# Recognizing the helix and strand edge of a bacterial gluconokinase

A protein surface that mixes hydrocarbon side chains, charges and exposed backbone poses a problem of compromise. A binder must cover the nonpolar parts while providing for the polar groups it takes away from water. Here the surface belongs to gluconokinase from Gammaproteobacteria, and the binder is a helical protein of 69 residues.

Target sequence: MGKLSIVIMGVTGCGKTTIGKHLAQALSLPFYDADDFHPAANKVKMSRGEPLTDKDRAGWLRTLRALIEANEAEGTSIILACSALKKDYRKTLTVGVSPLFVFLEVSREAAKARLKERSNHYMPVSLVDSQFEVLEKPLEAISINAELPLDEVNRITLDLVKTLLRGT

Starting binder: NRSEELRRFIRYINRAIEAVEEGGKIINAREVFRELFKMIPREEFIELLRFFGFSDDEIEEILEELESQ

This is the structural model for those sequences.
């Protein structure tokens, strides 16, 4: 039986990277940020502010799925931070593998406030709004209230994931 | 299939998390398992634990704790 990998998902500003890195460090698991796996063509579009289409994402999602599969074949769980906002994206990520999705749920307002606190305070409000418009709330993910203080989100997520992974 | 089992078990877990929160308790795995044990048939709780790879000894210890006062 292979190890269970974890996908930390949610909109920009929900804390995916911060929570994912904390979890990975505490569990001694590899951490990957899905944005590092975009092909060059996607990165060019993103640098120009051009939205990615589903066609643009297809190769990227297949690469991420293959990463999960390769690690599970070696008996290793990974922590992957990936927005995974649409059901079809999550379906692609689960072809032949069964990662555990953890959804860091925040309100639109909390996500916007958190982006304003980053060093890059020019993140447009419309980026958050567009992500909420495409978000298909996942029924297949453990849903964590990410409006709680960061230390509490870290504690809850680690405790739940550690418990579920203990059996693997 | 395993994807459908995962979704079913995740749905149960999320309901349990909500119940822990609504009860004003600190959210952690112990309280979540306590709520799950109340919500779903004993046999389904055991299946959930097996799905996540708990051994028979671990399952027995968890059940003993949940069934004691």
């Amino acid at each position: 039986m292979g190890k269970l990998s974890i996908v930390i998902m949610g909109v920009t500003g929900c804390g995916k990277t911060t929570i994912g890195k904390h979890l990975a460090q505490a569990l001694s698991l590899p951490f990957y940020d899905a944005d590092d796996f975009h092909p060059a063509a996607n990165k060019v579009k993103m640098s120009r502010g051009e939205p990615l289409t589903d066609k643009d994402r297809a190769g990227w999602l297949r690469t991420l799925r293959a990463l999960i599969e390769a690690n599970e074949a070696e008996g290793t769980s990974i922590i992957l931070a990936c927005s995974a906002l649409k059901k079809d994206y999550r379906k692609t990520l689960t072809v032949g593998v069964s990662p555990l999705f953890v959804f860091l749920e925040v309100s639109r307002e909390a996500a916007k406030a958190r982006l304003k606190e980053r060093s890059n305070h020019y993140m447009p409000v419309s980026l958050v709004d567009s992500q909420f418009e495409v978000l298909e709330k996942p029924l297949e993910a453990i849903s964590i209230n990410a409006e709680l203080p960061l230390d509490e989100v870290n504690r809850i997520t680690l405790d739940l994931v550690k418990t579920l992974l203990r059996g693997t | 299939n395993r994807s459908e089992e995962l979704r079913r078990f995740i749905r149960y877990i999320n309901r349990a998390i909500e119940a822990v929160e609504e009860g004003g308790k600190i959210i952690n795995a112990r309280e979540v398992f306590r709520e799950l044990f109340k919500m779903i048939p004993r046999e389904e709780f055991i299946e959930l634990l097996r799905f996540f790879g708990f051994s028979d000894d671990e399952i027995e210890e968890i059940l003993e704790e949940l069934e004691s006062q």

The structures and binding outcomes that follow are computational estimates, and none has been measured. Each variant is made from the current lead and compared with it. Replacements are always in the binder, and the residues they touch are the target's.

## The first helix and the loops

Ile10Val + Asn28Thr alters an isoleucine that rests on target Leu100, Glu140, Ala141 and Ile142, and an asparagine that grazes Arg155, Asp159 and Leu160. Predicted binding is improved, and this variant becomes the current lead. Val10 gives up only Leu100, which binder Leu6 now reaches, while Thr28 stays peripheral. The shorter side chain may let the helix settle differently, though the two effects cannot be separated.

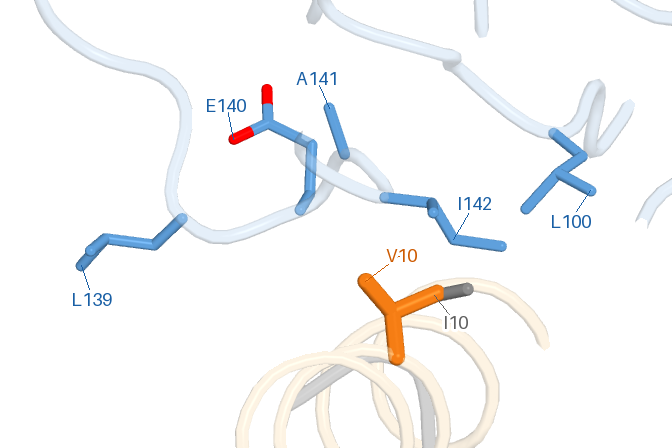
Ile10Val beside target Leu100 and Glu140 to Ile142, with the old side chain gray, the new one orange and target residues blue. Throughout, dashed lines are the polar contacts of just the one model drawn; the text counts only contacts that most of the models share.

In Glu21Asn + Ile26Val + Ile27Leu + Phe54Tyr, the first two positions only brush target Asn145 and Arg155. Ile27 lies on Ile156 and hydrogen bonds through its backbone to Arg155, and Phe54 lies on Thr163. Predicted binding is essentially unchanged, so the lead stays. Leu27 preserves both interactions. Tyr54 adds a hydrogen bond to the Thr163 backbone and contact with Arg166, without evident net gain.

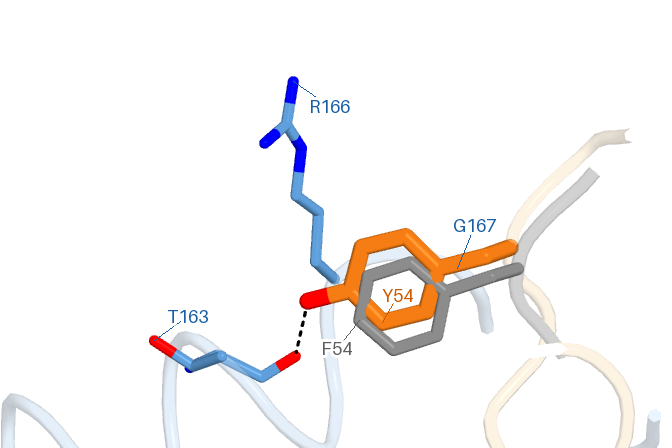
Phe54Tyr with target Thr163, Arg166 and Gly167.

Ile27Lys + Phe52Leu + Phe54Trp + Glu58Ala changes the residues on target Ile156, on Leu4 and Leu164, and on Thr163, along with a glutamate paired with Arg166. The calculation strongly disfavors it. Lys27 keeps its contacts and Trp54 gains some, but Leu52 hardly reaches its partners. Binder Glu61 takes over the salt bridge, so looser packing at 52 or a charge beside Ile156 seems the likelier cost.

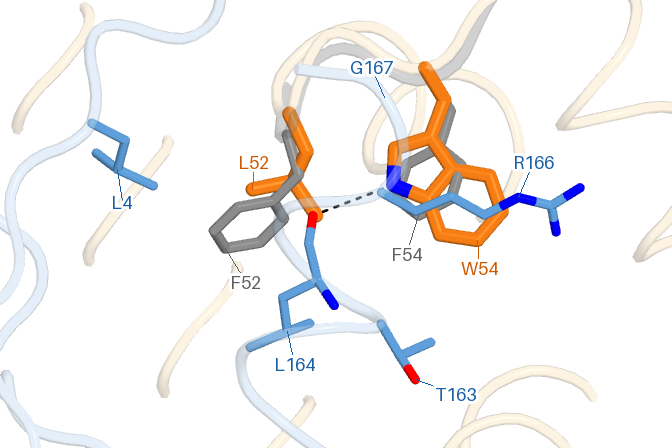
Phe54Trp and Phe52Leu among target Leu4, Thr163, Leu164 and Arg166.

## Along the target's strand edge

Ile13Leu + Ile17Val affects a residue spanning target Ile142 and Leu164, and one lightly touching Ile142, Ser143 and Leu160. It ranks level with the lead and is not adopted. Leu13 keeps only Leu164, and Val17 remains marginal. Binder Leu6 leaves Leu100 and binder Asn14 loses its bond to Ala141, suggesting that the interface can absorb some rearrangement.

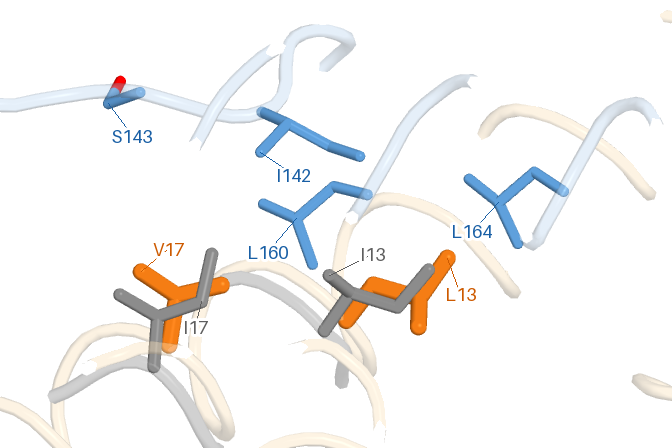
Ile13Leu and Ile17Val near target Ile142, Ser143, Leu160 and Leu164.

Asn14Lys + Phe51Leu replaces an asparagine that hydrogen bonds to the backbone of target Ala141 and Ser143 and lies against Ile142, plus a phenylalanine grazing Met1. Predicted binding is greatly reduced, and the binder cannot be placed reliably. An amide can both donate and accept hydrogen bonds along a strand edge, whereas lysine only donates. That is a plausible cause, although Leu51 may contribute.

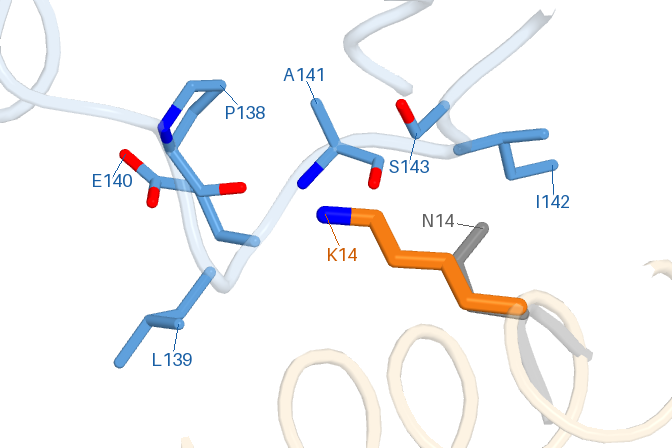
Asn14Lys, laid onto the earlier design's pose, beside target Ala141, Ile142 and Ser143.

## The aromatic flank and the second helix

Phe51Arg + Phe54Tyr exchanges the rings near target Met1 and on Thr163. The predicted effect is strongly negative. Arg51 finds no lasting partner, Tyr54 rests on Arg166 instead, and binder Leu6 loses Ser98. Because Tyr54 was tolerated earlier, suspicion falls on position 51. Its slight contact explains little, so Phe51 may support the binder's own fold.

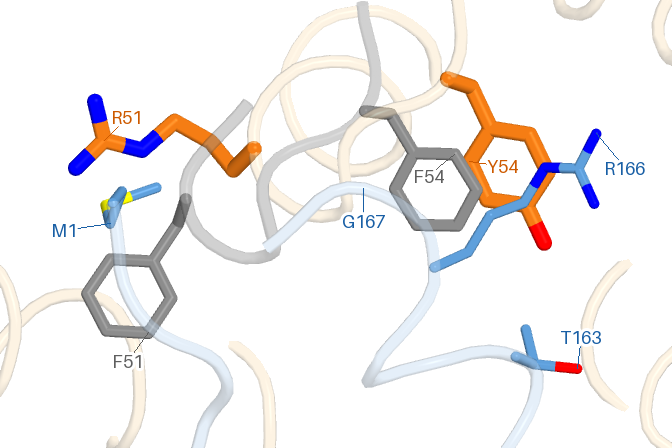
Phe54Tyr and Phe51Arg with target Met1, Thr163 and Arg166.

In Ser3Thr + Val10Pro + Ala29Arg + Phe54Gln, Ser3 skims target Thr94, Val97 and Ser98, and Val10 covers Glu140 to Ile142. Ala29 sits on Asp159 and Thr163, bonding to Asp159 through its backbone, and Phe54 also meets Thr163. This variant ranks far lower. Thr3 loses touch, Pro10 loses Ile142, Arg29 gains no salt bridge, and Gln54 trades packing for a hydrogen bond. Proline within a helix is a likely liability, though hardly the only one.

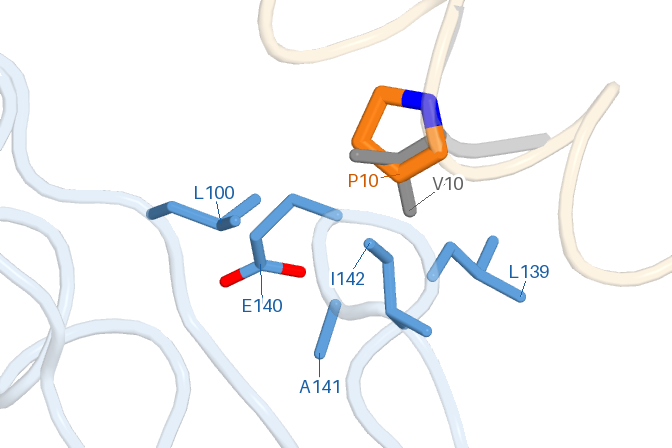
Val10Pro facing target Leu100 and Glu140 to Ile142.

Leu6Val + Ala29Asp changes the leucine on target Ser98 and Leu100 and the alanine on Asp159 and Thr163. It is heavily disfavored by the calculation. Val6 falls short of both former partners. Asp29 gains a hydrogen bond to Thr163 but sets its carboxylate beside Asp159, while binder Arg7 approaches target Lys87. Lost packing and like-charge repulsion could both contribute.

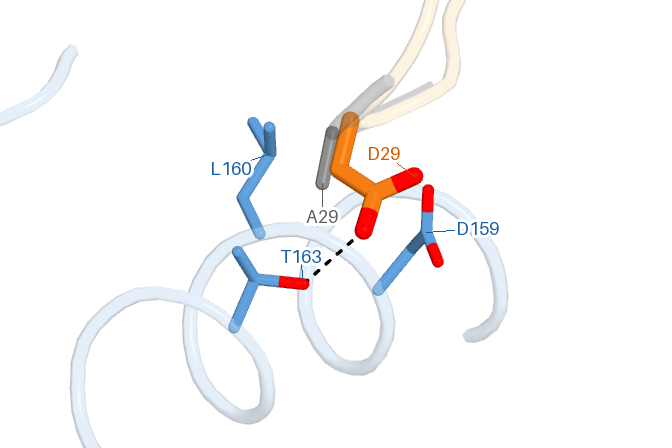
Ala29Asp against target Asp159, Leu160 and Thr163.

## Nonpolar contacts at both ends of the site

Leu6Ile + Ile26Met revisits the contact with target Ser98 and Leu100 and the glancing one with Arg155. The predicted effect is neutral, and the lead is retained. Ile6 holds Ser98 but not Leu100, while Met26 lies more fully on Arg155. Isoleucine may retain enough reach, or a small loss and gain may cancel.

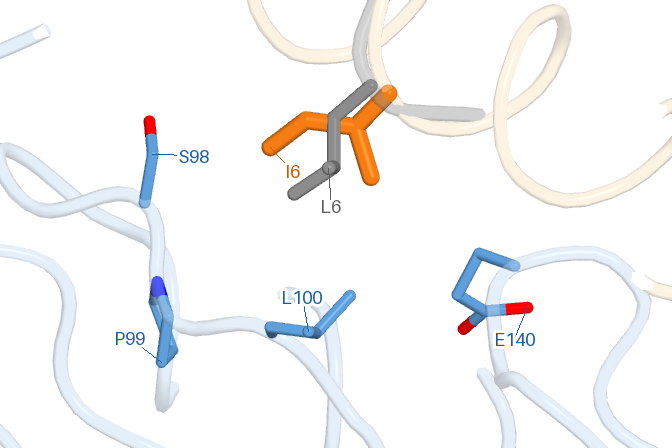
Leu6Ile near target Ser98, Pro99 and Leu100.

Arg2Val + Leu6Val + Ile27Phe + Phe33Thr alters two residues on target Ser98, one of them also on Leu100, together with those on Ile156 and Thr163. Predicted binding is sharply reduced. Val2 makes only faint contact, and Val6 and Thr33 make none that persists. Phe27 keeps Ile156 but loses the backbone bond to Arg155, and binder Val32 leaves Leu160. The damage is probably spread over several sites.

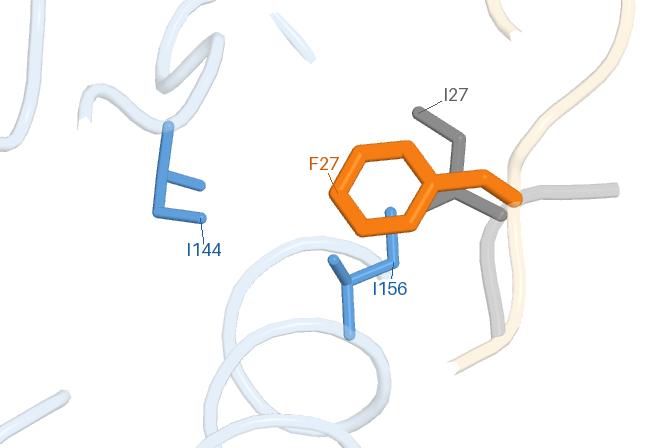
Ile27Phe beside target Ile144 and Ile156.

Asn14Lys + Phe52His replaces the amide at the target's strand edge and the ring on Leu4 and Leu164. The variant ranks far lower, with no dependable bound arrangement. Lysine at 14 has now accompanied this result twice, which implicates it, but polar histidine is also a doubtful partner for two leucines.

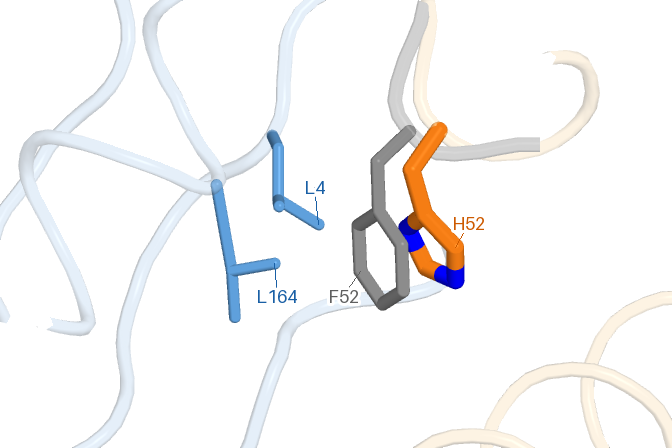
Phe52His, laid onto the earlier design's pose, with target Leu4 and Leu164.

## The start of the first helix

Ser3Arg + Arg7Glu + Glu18Arg + Leu66Phe changes the serine near target Thr94, the arginine on Glu140, and two residues without regular target contact. The calculation favors it, and all four replacements enter the current lead. Arg3 now lies on Thr94, Glu7 still meets Glu140, and binder Phe54 gains Arg166. Arg18 and Phe66 remain off the interface. The longer reach at 3 may help, but the contacts do not explain why an acid beside Glu140 is acceptable.

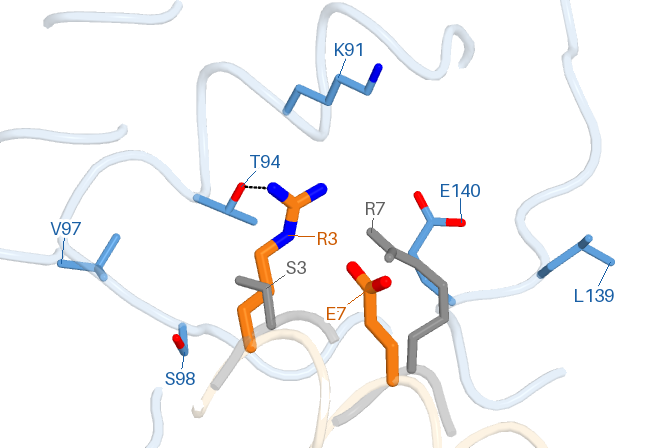
Ser3Arg and Arg7Glu with target Lys91, Thr94, Ser98 and Glu140.

Arg2Ile + Arg11Thr removes two arginines that now just skim target Met1 and Gly2, and Leu139, respectively. Predicted binding holds steady, as does the lead. Ile2 settles against Met1 and Thr11 stays marginal, so these rim positions appear to matter little.

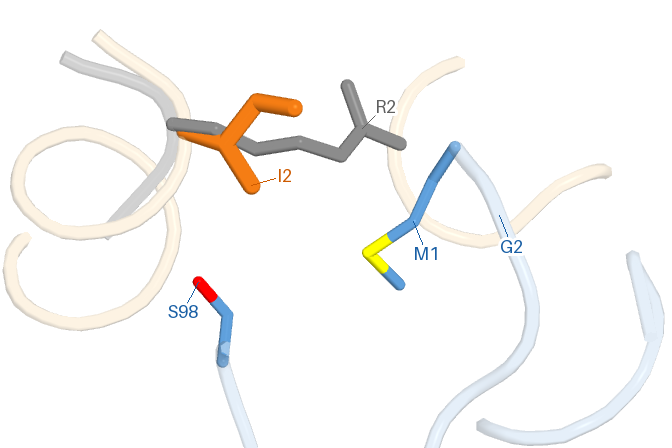
Arg2Ile near target Met1, Gly2 and Ser98.

## Close packing under the two helices

Glu7Asp + Ala29Pro concerns the residue on target Glu140 and the alanine now touching Asp159, Leu160 and Thr163. It ranks about the same and is set aside. Asp7 draws back from Glu140, and binder Val32 loses Leu160. Pro29, lacking a backbone NH, forfeits the hydrogen bond to Asp159 yet keeps the packing. Proline often suits the start of a helix, and compact fit may count for more here than that bond.

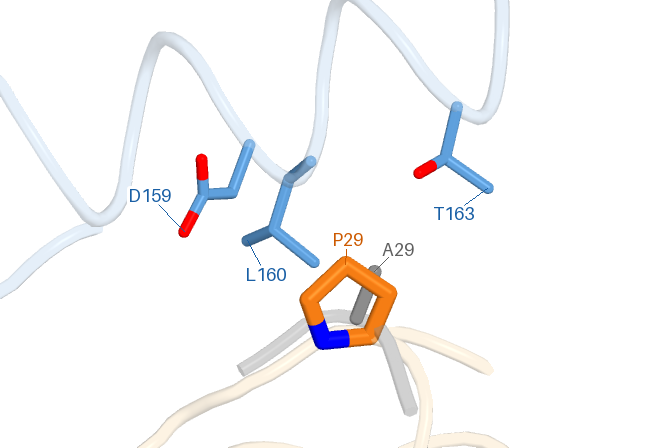
Ala29Pro against target Asp159, Leu160 and Thr163.

Val10Leu + Ile26Val alters the valine on target Glu140 to Ile142 and the isoleucine grazing Arg155. The predicted effect is negative. Leu10 misses Ile142, and binder Leu6, Ile13 and Val32 lose Leu100, Ile142 and Leu160 respectively, although binder Glu21 gains a bond to Asn145. Val26 was tolerated before, so leucine's shape probably disturbs the seating of the helix.

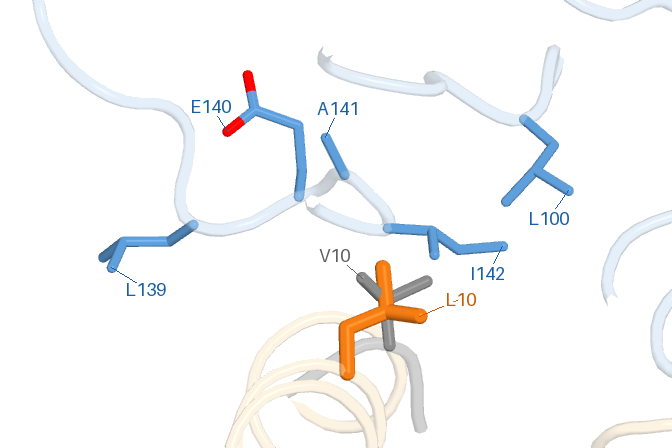
Val10Leu facing target Leu100 and Glu140 to Ile142.

## Backbone partners of the first helix

Leu6Arg + Asn14Ile replaces the leucine on target Ser98 and Leu100 and the amide bonded to Ala141 and Ser143. Predicted binding is reduced. Arg6 hydrogen bonds to Ser98 and touches Leu4. Ile14 covers Glu140 to Ile142 but offers no side-chain hydrogen bonds, and binder Glu7 and Val10 lose Glu140. Nonpolar contact seems a poor substitute for pairing with the strand edge.

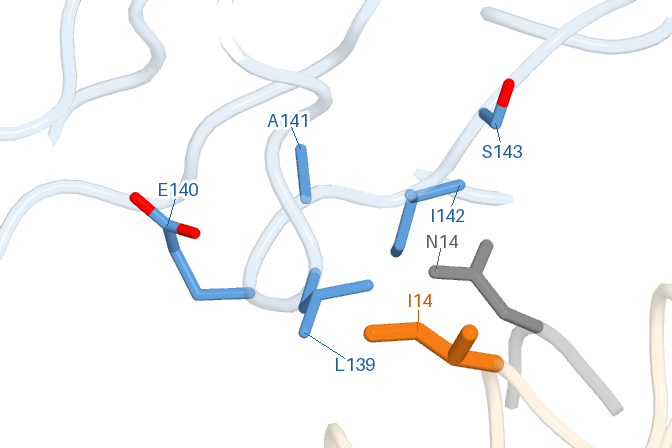
Asn14Ile alongside target Glu140 to Ser143.

Asn14Tyr + Phe33Ser changes that same amide and a ring now resting on target Thr163 and Leu164. The calculation strongly disfavors the pair and yields no trustworthy placement. Tyrosine is probably too long to reproduce the amide's bonds, and serine would leave a nonpolar patch uncovered. Either could be responsible.

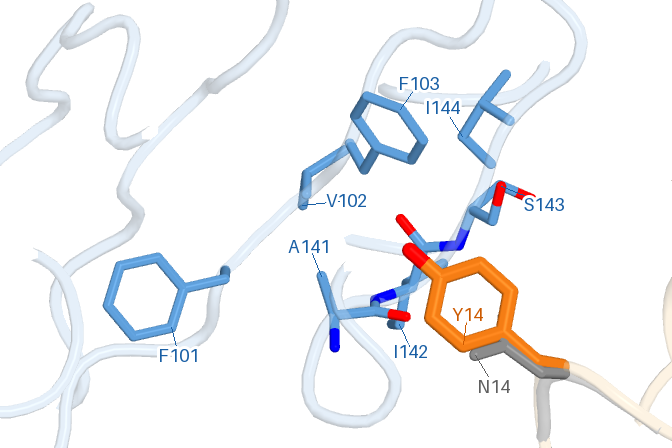
Asn14Tyr, laid onto the earlier design's pose, near target Phe103 and Ala141 to Ile144.

Leu6Arg + Glu7Lys + Val10Ile + Thr28Asn involves the residues on target Ser98 and Leu100, on Glu140, on Glu140 to Ile142, and loosely near Arg155 and Asp159. Predicted binding is about unchanged, and the lead stands. Arg6 bonds to Ser98 and the Pro99 backbone, and binder Arg3 to the backbone of Thr94 and Val97. Lys7 adds Leu139, while Ile10 and Asn28 keep their predecessors' contacts. The new bonds may offset the return to the starting residues at 10 and 28. Tolerance of Arg6 here also points to Ile14 as the earlier liability.

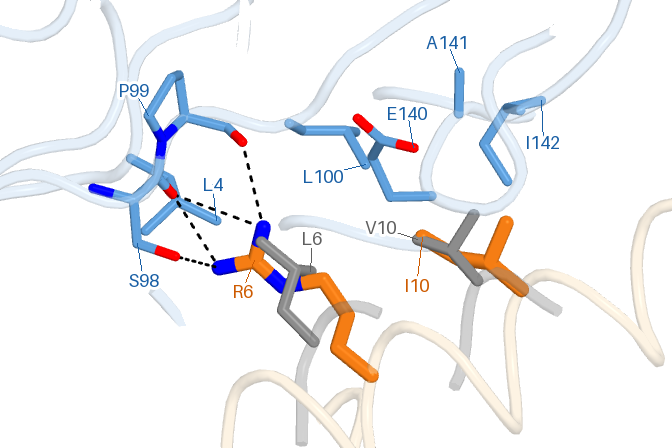
Val10Ile and Leu6Arg with target Ser98 to Leu100 and Glu140 to Ile142.

## What the surface asks of a binder

The best design carries Ser3Arg + Arg7Glu + Ile10Val + Glu18Arg + Asn28Thr + Leu66Phe. It ranks far higher than the start in predicted binding, and its interface is modelled with confidence.

Final binder: NRREELERFVRYINRAIRAVEEGGKIITAREVFRELFKMIPREEFIELLRFFGFSDDEIEEILEEFESQ

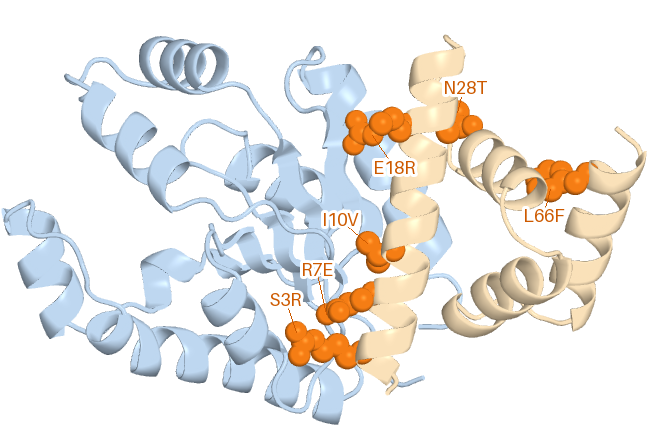
The whole final complex, target pale blue and binder pale orange, with side chains that differ from the start as orange spheres.

Since replacements always come in groups, preferences at single positions are inferences. Along the target's strand edge, the predictions favor asparagine at binder position 14, bonded to the backbone of Ala141 and Ser143. Every variant with lysine, isoleucine or tyrosine there ranks lower. Position 10 suits a beta-branched residue that reaches target Ile142, valine or possibly isoleucine, rather than leucine or proline. Position 6 appears to need enough length to reach target Ser98, which valine lacks. Arginine at 3 reaches target Thr94 in the best design, while position 7 accepts either charge.

Along the target's terminal helix, the predictions favor an aliphatic residue at binder position 27, on Ile156 with its backbone bonded to Arg155, and a compact, uncharged one at 29, against Asp159. Binder Ile13, Val32, Phe33 and Phe52 cover target Ile142, Leu160, Thr163, Leu164 and Leu4. Beside them, binder Phe54 lies on Thr163 and Glu58 pairs with Arg166. Phe51 is best retained despite its slight contact. The changes to avoid are shrinking these aromatic rings or replacing them with small polar groups, placing charge at 27 or 29, and giving up the amide at the strand edge.